Nanobody variants against an HMA domain-containing protein

The target is an HMA domain-containing protein, and the sequence used here may be just one domain of it. The site is a mostly helical surface with adjoining loops, where leucines and a proline lie among polar and charged side chains.

Target: MKTILVFKTSVWGESQVRQLRPLLNQLVNKDGCWNFDLEDCDNILRVETQAVQAPSIASLLHSNGFHCEELH

Starting nanobody: EVQLLESGGGEVQPGGSLRLSCAASGFTLSKNAMSWYRQAPGKQREWVSTIWNDGTTYYAESVKGRFTISRDNAKNTLYLQMSSLRAEDTAVYYCATIVIYEDGESVRAKMYWGQGTLVTVKP

In silico complex, binder last:
């Protein structure tokens, strides 16, 4: 059963999404999908996944210099 | 054991060129996204370039047109060709990859970093 993980991020532009795209694809795309909603003031990342843990998503963004906070 | 070892750093004059190498072991480089990052003194580590496993390349705007990422799959080695170097390119350069671990029904990721190689652009 897939779940949806939602994060507030500091990713604000398409050049930053381009930086993250290959990394997020490698982590998520086997069993899921992801997208950013940058029109939202919280710069939302949504991840639909069966197996990927939220801390791994957060760690990926933090390693790339972005704030990332899971929303519940 | 995943290991990344950078080399090729040194001092160079403005406008000069350097080629950095990153020898990878413990995984197949061509099956992973491979990246270069850099960290100038007192600054946050910043992304420079990535090569995706299908060969597609991505660059930060600050280096586009001056740096070229490439790889040699037979040698399991990543490269960064730097040209038209400027003082602001002075930094420790790191190669990095993300490794995916599957543990039953869980998928986790860890980023691995090399120890870095120093590039200094002198006046």
């Amino acid at each position: 059963m897939k779940t949806i993980l939602v994060f507030k991020t500091s990713v604000w532009g398409e050049s930053q999404v381009r930086q993250l795209r290959p990394l997020l694809n490698q982590l998520v795309n086997k069993d899921g999908c992801w997208n950013f909603d940058l029109e939202d003031c919280d710069n939302i990342l949504r991840v639909e996944t069966q197996a990927v843990q939220a801390p791994s998503i957060a760690s990926l963004l933090h390693s790339n210099g972005f704030h990332c906070e899971e929303l519940h | 054991e995943v290991q990344l070892l950078e080399s090729g750093g040194g001092e160079v004059q403005p406008g000069g060129s350097l080629r950095l190498s990153c020898a990878a072991s413990g995984f197949t480089l061509s099956k992973n996204a491979m990246s270069w990052y850099r960290q100038a003194p007192g600054k946050q580590r910043e992304w420079v370039s990535t090569i995706w496993n299908d060969g597609t390349t991505y660059y930060a705007e600050s280096v586009k047109g001056r740096f070229t990422i490439s790889r040699d799959n037979a040698k399991n080695t990543l490269y960064l060709q730097m040209s038209s170097l400027r003082a602001e390119d002075t930094a420790v350069y790191y190669c990095a990859t993300i490794v995916i671990y599957e543990d039953g029904e869980s998928v986790r990721a860890k980023m691995y970093w090399g120890q870095g190689t120093l590039v200094t652009v002198k006046p």

Numbering runs sequentially along each chain, not by an antibody scheme. However plausible they look, the structures and binding effects are all computed, not measured.

In the starting model, the binder's CDR2 gathers Thr50, Trp52 and Tyr58 around target Pro22. CDR3 lays Ile98, Ile100 and Ala109 over target Gln26, Leu27 and Leu60, and its Glu102 forms a salt bridge with target Lys30. Each design is made from, and compared with, the best one so far, called the template.

The first design combines K31N in CDR1 with W52L in CDR2 and ranks lower. In the template, Lys31 only grazes target Gln26, while Trp52 rests against target Pro22, Asn25 and Gln26. Leucine may fit that patch poorly, but the variant cannot be placed reliably, and the two effects cannot be separated.

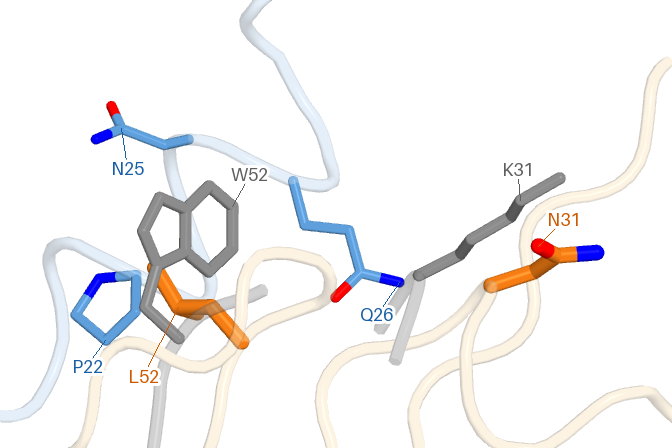
W52L and K31N near target Pro22, Asn25 and Gln26, with old side chains in gray, new ones in orange and target residues in blue. Dashes in these pictures mark polar contacts in a single prediction; a bond that most other predictions lack is treated as absent in the text.

V107Y, in CDR3, is computed to be unfavorable. The valine makes a backbone-to-backbone hydrogen bond with target Ala51 and sits against target Ala51 and Val52. The tyrosine variant has no dependable pose; its ring is perhaps too large to let the backbones pair.

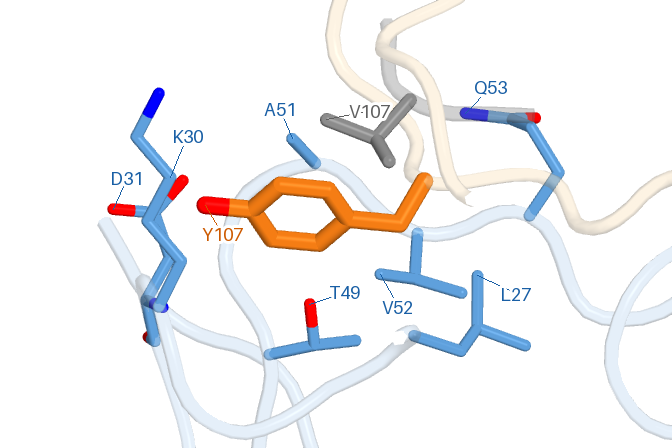
V107Y laid onto the template's pose, with target residues including Leu27, Ala51 and Val52.

T50Q, in CDR2, comes out behind in the prediction. Threonine contacts target Pro22, and with glutamine the binding mode is uncertain. A longer, flexible amide may be awkward against the nonpolar proline ring.

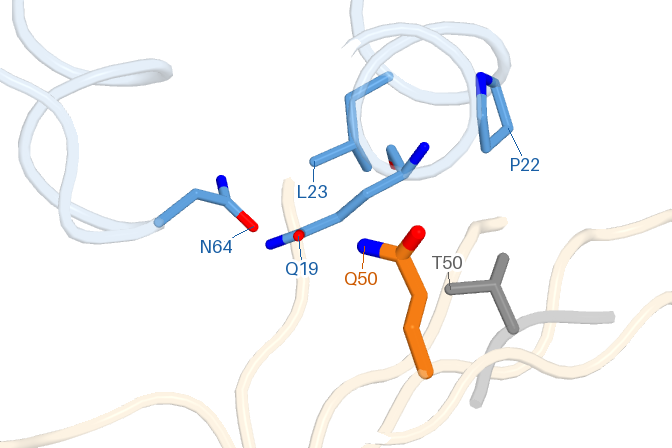
T50Q with target Gln19, Pro22, Leu23 and Asn64.

Predicted affinity is lower when W52I is paired with S106L in CDR3. The design gives up the indole that covers target Pro22, Asn25 and Gln26, along with a serine that merely brushes target Ala51 and Gln53. Trp52 has more contact to lose, but no trustworthy pose shows what either replacement does.

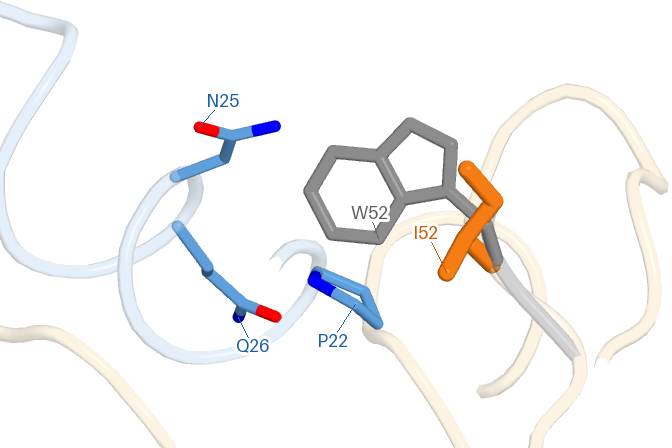
W52I laid onto the template's pose beside target Pro22, Asn25 and Gln26.

With I98L and R108S, both in CDR3, the design ranks far higher. Ile98 lies against target Gln26 and Leu60. Leu98 keeps the backbone hydrogen bond to target Gln26 and now meets target Leu23 as well as Leu60, so moving the side chain's branch outward may suit this hydrophobic patch. Arg108 skims target Ser56, and Ser108 only lightly contacts target Leu27 and Ser56. Either substitution could contribute, and both enter the template.

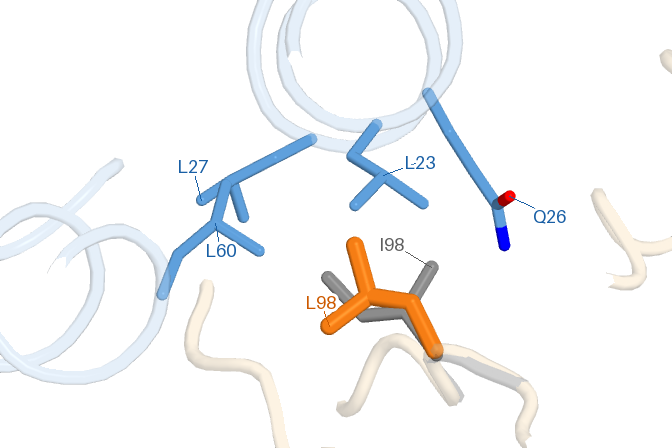
I98L among target Leu23, Gln26, Leu27 and Leu60.

S106D with V107Y is computed to be strongly unfavorable. Binder Ser106 is peripheral, but Val107 now pairs its backbone with both target Ala51 and Gln53. The variant finds no convincing placement. Tyrosine has already fared poorly alone, so it probably bears some of the cost; the aspartate's share is unknown.

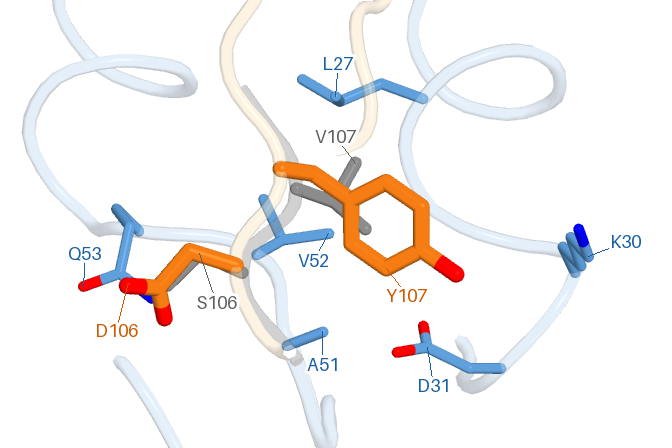
V107Y and S106D laid onto the template's pose, with target residues including Asp31, Ala51, Val52 and Gln53.

W52Q together with M111L in CDR3 comes out far behind in the prediction. Trp52 still covers target Pro22, Asn25 and Gln26, and Met111 lies along target Leu60 and Ser63. Glutamine offers less nonpolar surface and leucine less reach, but without a reliable pose either explanation is conjecture.

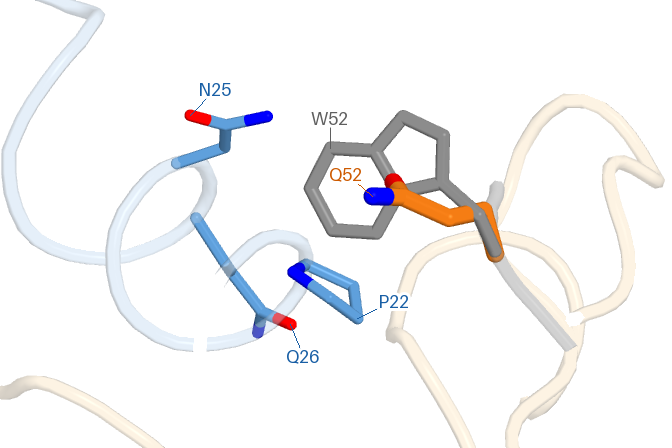
W52Q laid onto the template's pose near target Pro22, Asn25 and Gln26.

L29F in CDR1 and V107I in CDR3 give a higher predicted affinity. Neither leucine nor phenylalanine at binder position 29 holds a lasting contact with the target. Ile107 retains valine's backbone bonds and packing and also reaches target Asp31, while binder Trp52 loses its contact with target Gln26. A slightly larger, still beta-branched side chain plausibly fills the space better, although an indirect effect of Phe29 is possible. Both are carried forward.

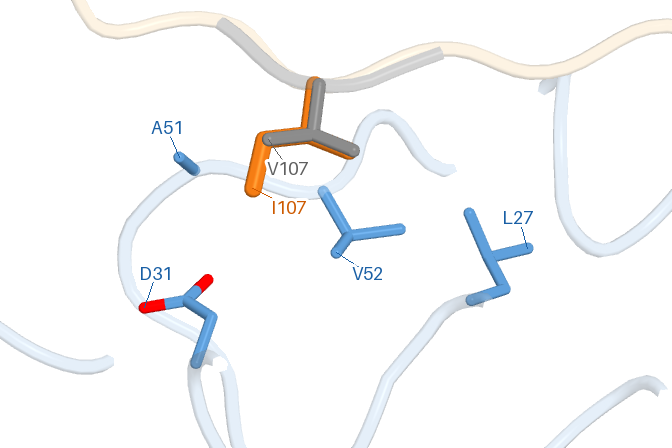
V107I with target Leu27, Asp31, Ala51 and Val52.

Y58E, in CDR2, ranks far lower. The tyrosine leans on target Pro22, whereas glutamate finds no stable partner. The change spreads: binder Thr50 leaves target Pro22, and the hydrogen bonds from binder Ala33 to target Gln26 and from binder Tyr37 to target Asn64 disappear. Framework Trp47 gains contact with target Pro22 and framework Trp113 bonds to target Ser63, apparently without compensating. The tyrosine ring seems to help seat the whole binder.

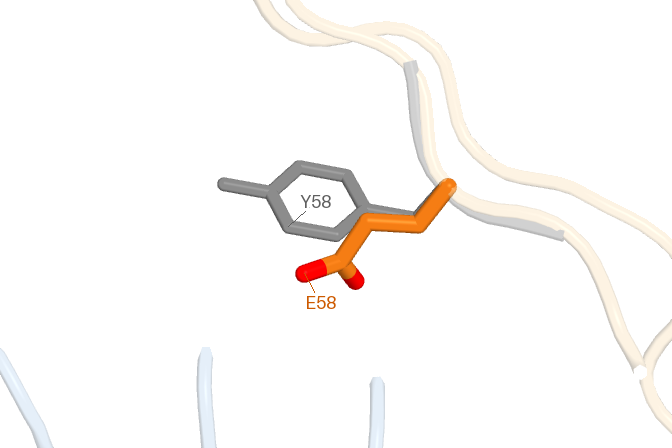
Y58E, with the old binder laid onto the new pose and no target residue near enough to draw.

Combining W52L with E102W in CDR3 makes predicted affinity much lower. The template's Trp52 contacts target Pro22 and Asn25, and its Glu102 pairs with target Lys30. Tryptophan cannot make that salt bridge, which is a likely cost, but the pose is unresolved and the leucine may matter too.

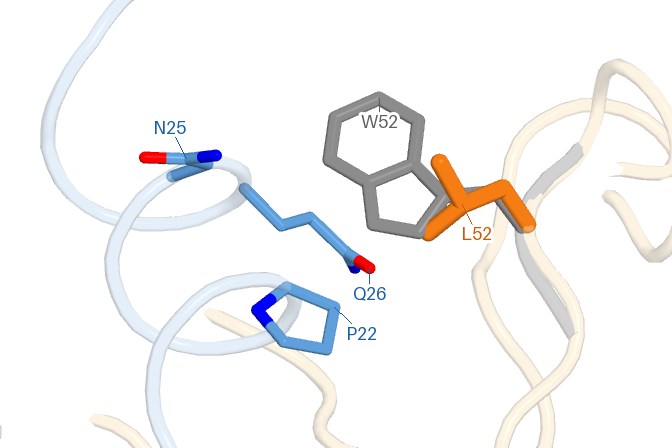
W52L laid onto the template's pose beside target Pro22, Asn25 and Gln26.

W52I and S106L, now made on the current template, come out far behind in the prediction. The binder adopts a different pose. Its residue 52 trades target Pro22 and Asn25 for His62, and Leu106 loses the contact that serine makes with target Gln53. The new histidine contact probably reflects a displaced binder more than a useful interaction.

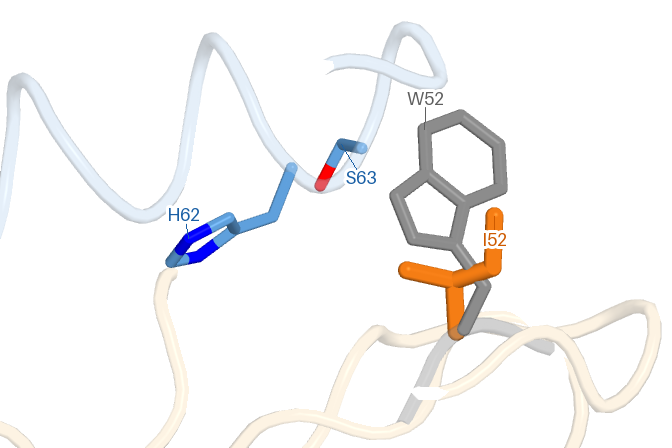
W52I near target His62 and Ser63, with the old binder laid onto the new pose.

The pair L98T and S106D is computed to be highly unfavorable. Threonine is shorter and more polar than the leucine that meets target Leu23 and Leu60, and aspartate puts a charge where serine adjoins target Gln53. No credible pose emerges, so poorer hydrophobic packing is only a candidate cause.

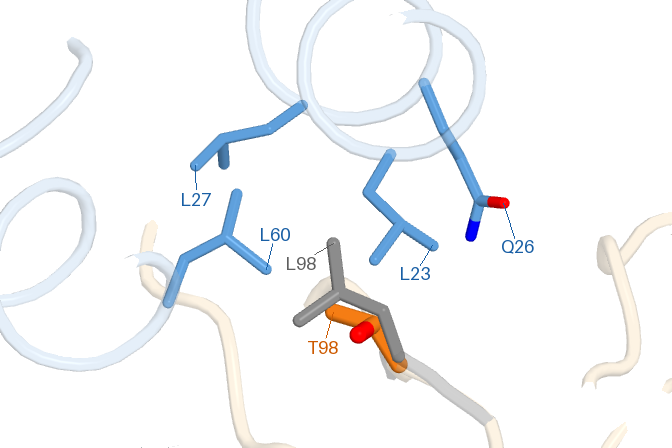
L98T laid onto the template's pose among target Leu23, Gln26, Leu27 and Leu60.

L98H with S106Y ranks much lower. The same contacts are at stake, and the placement is again uncertain. A polar imidazole may be ill suited to target Leu23 and Leu60, or tyrosine may crowd target Gln53.

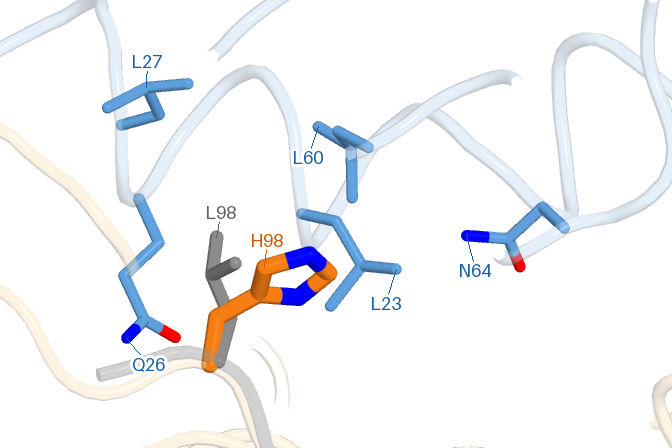
L98H laid onto the template's pose, with target residues including Leu23, Leu27 and Leu60.

For Y58Q, predicted affinity is far lower. The ring that rests on target Pro22 is gone, and the complex has no well-defined arrangement. Since neutral glutamine fares badly as glutamate does, the missing aromatic surface is a likelier cause than charge alone.

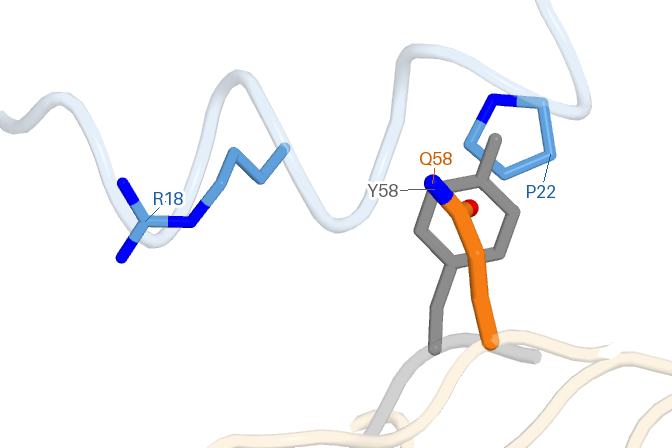
Y58Q with target Arg18 and Pro22.

W52T is computed to be favorable and joins the template. Tryptophan lies against target Pro22 and Asn25, while threonine hardly reaches the proline, so local packing does not explain the gain. Elsewhere, binder Lys64 is no longer close to target Arg18, which may ease a repulsion between positive charges. The indole is evidently dispensable here. Leucine, isoleucine and glutamine at this position always come with a second substitution, so those designs do not show that tryptophan is required.

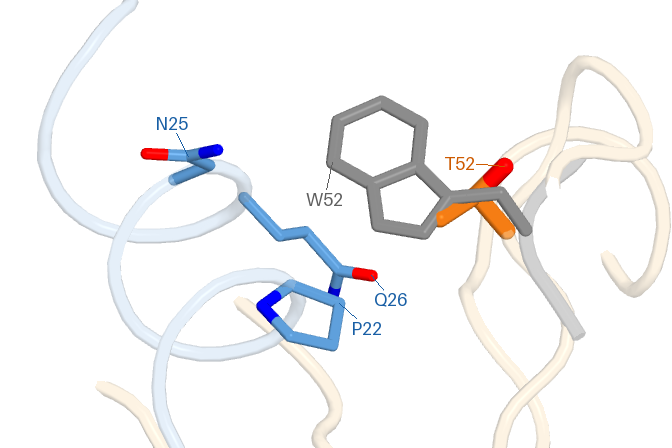
W52T beside target Pro22, Asn25 and Gln26.

N32R and A33N, both in CDR1, come out far behind in the prediction. Arg32, like the asparagine it replaces, only grazes target Gln26. Ala33 bonds to target Gln26 through its backbone, while Asn33 hydrogen-bonds to that glutamine and to the backbone of target Pro22. Meanwhile, framework Trp47 loses contact with target Arg18. The added bond may not repay the cost of burying an amide, or the arginine's charge may be unwelcome; the contacts do not settle it.

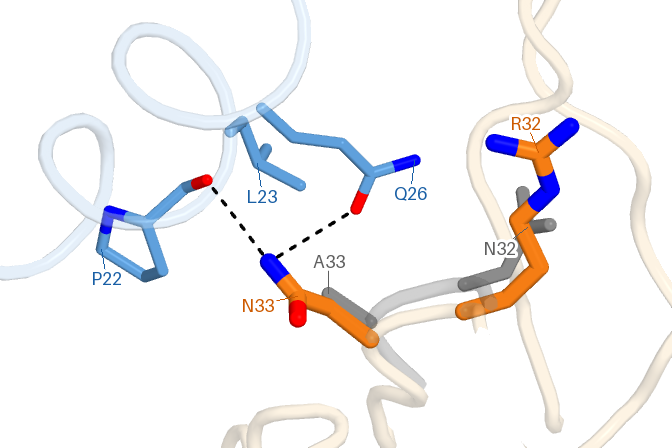
A33N and N32R with target Pro22, Leu23 and Gln26.

N32D with S106L ranks about level with the template, which is kept. Asp32 turns a glancing contact with target Gln26 into a hydrogen bond. Leu106 gives up serine's hydrogen bond to target Gln53 and only brushes it and target Ala51, and binder Trp47 parts from target Arg18. Gains and losses may cancel, or each may be small.

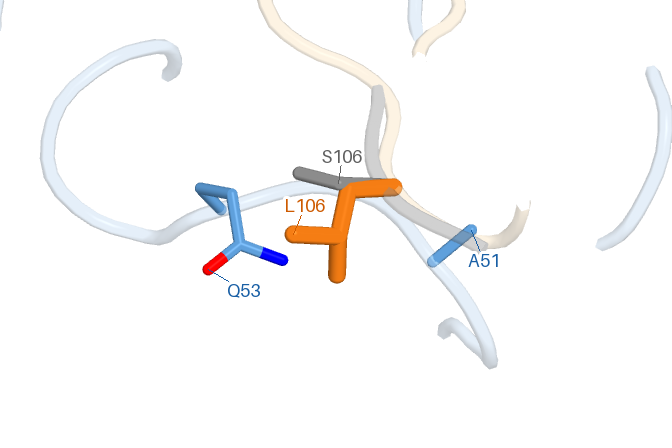
S106L beside target Ala51 and Gln53.

The best design overall carries L29F, W52T, I98L, V107I and R108S. It ranks far higher than the start, and its interface is predicted with confidence.

Final nanobody: EVQLLESGGGEVQPGGSLRLSCAASGFTFSKNAMSWYRQAPGKQREWVSTITNDGTTYYAESVKGRFTISRDNAKNTLYLQMSSLRAEDTAVYYCATLVIYEDGESISAKMYWGQGTLVTVKP

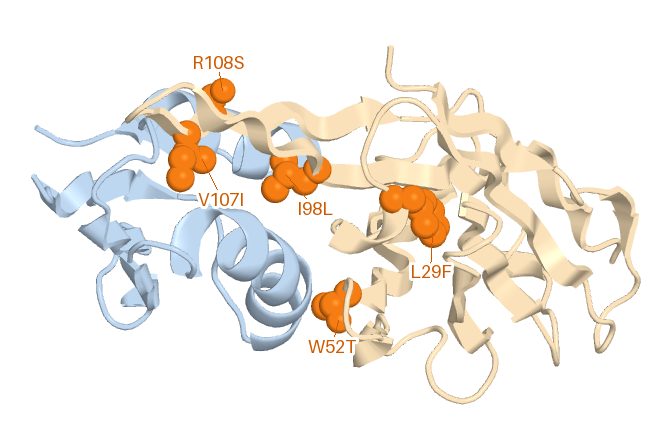
The final complex, with the target in pale blue, the binder in pale orange and the side chains that differ from the start as orange spheres.

The predictions favor a binder whose CDR3 covers target Leu23, Leu27 and Leu60 with nonpolar side chains, here Leu98, Ile100, Ala109 and Met111. They also favor a beta-branched residue at binder position 107, isoleucine in the best design, with its backbone paired to target Ala51 and Gln53. Around target Pro22, the preferred CDR2 has an aromatic Tyr58 and compact threonines at 50 and 52. Polar contacts complete the modelled interface: binder Ala33, Tyr37, Glu102 and Ser106 engage target Gln26, Asn64, Lys30 and Gln53, respectively.

The clearest things to avoid in the binder are glutamate or glutamine at 58, glutamine at 50 and tyrosine at 107, each of which lowers predicted affinity on its own. Polar residues at 98, tryptophan at 102, leucine at 111 and the Arg32 and Asn33 combination also look unfavorable, although that evidence comes only from paired substitutions.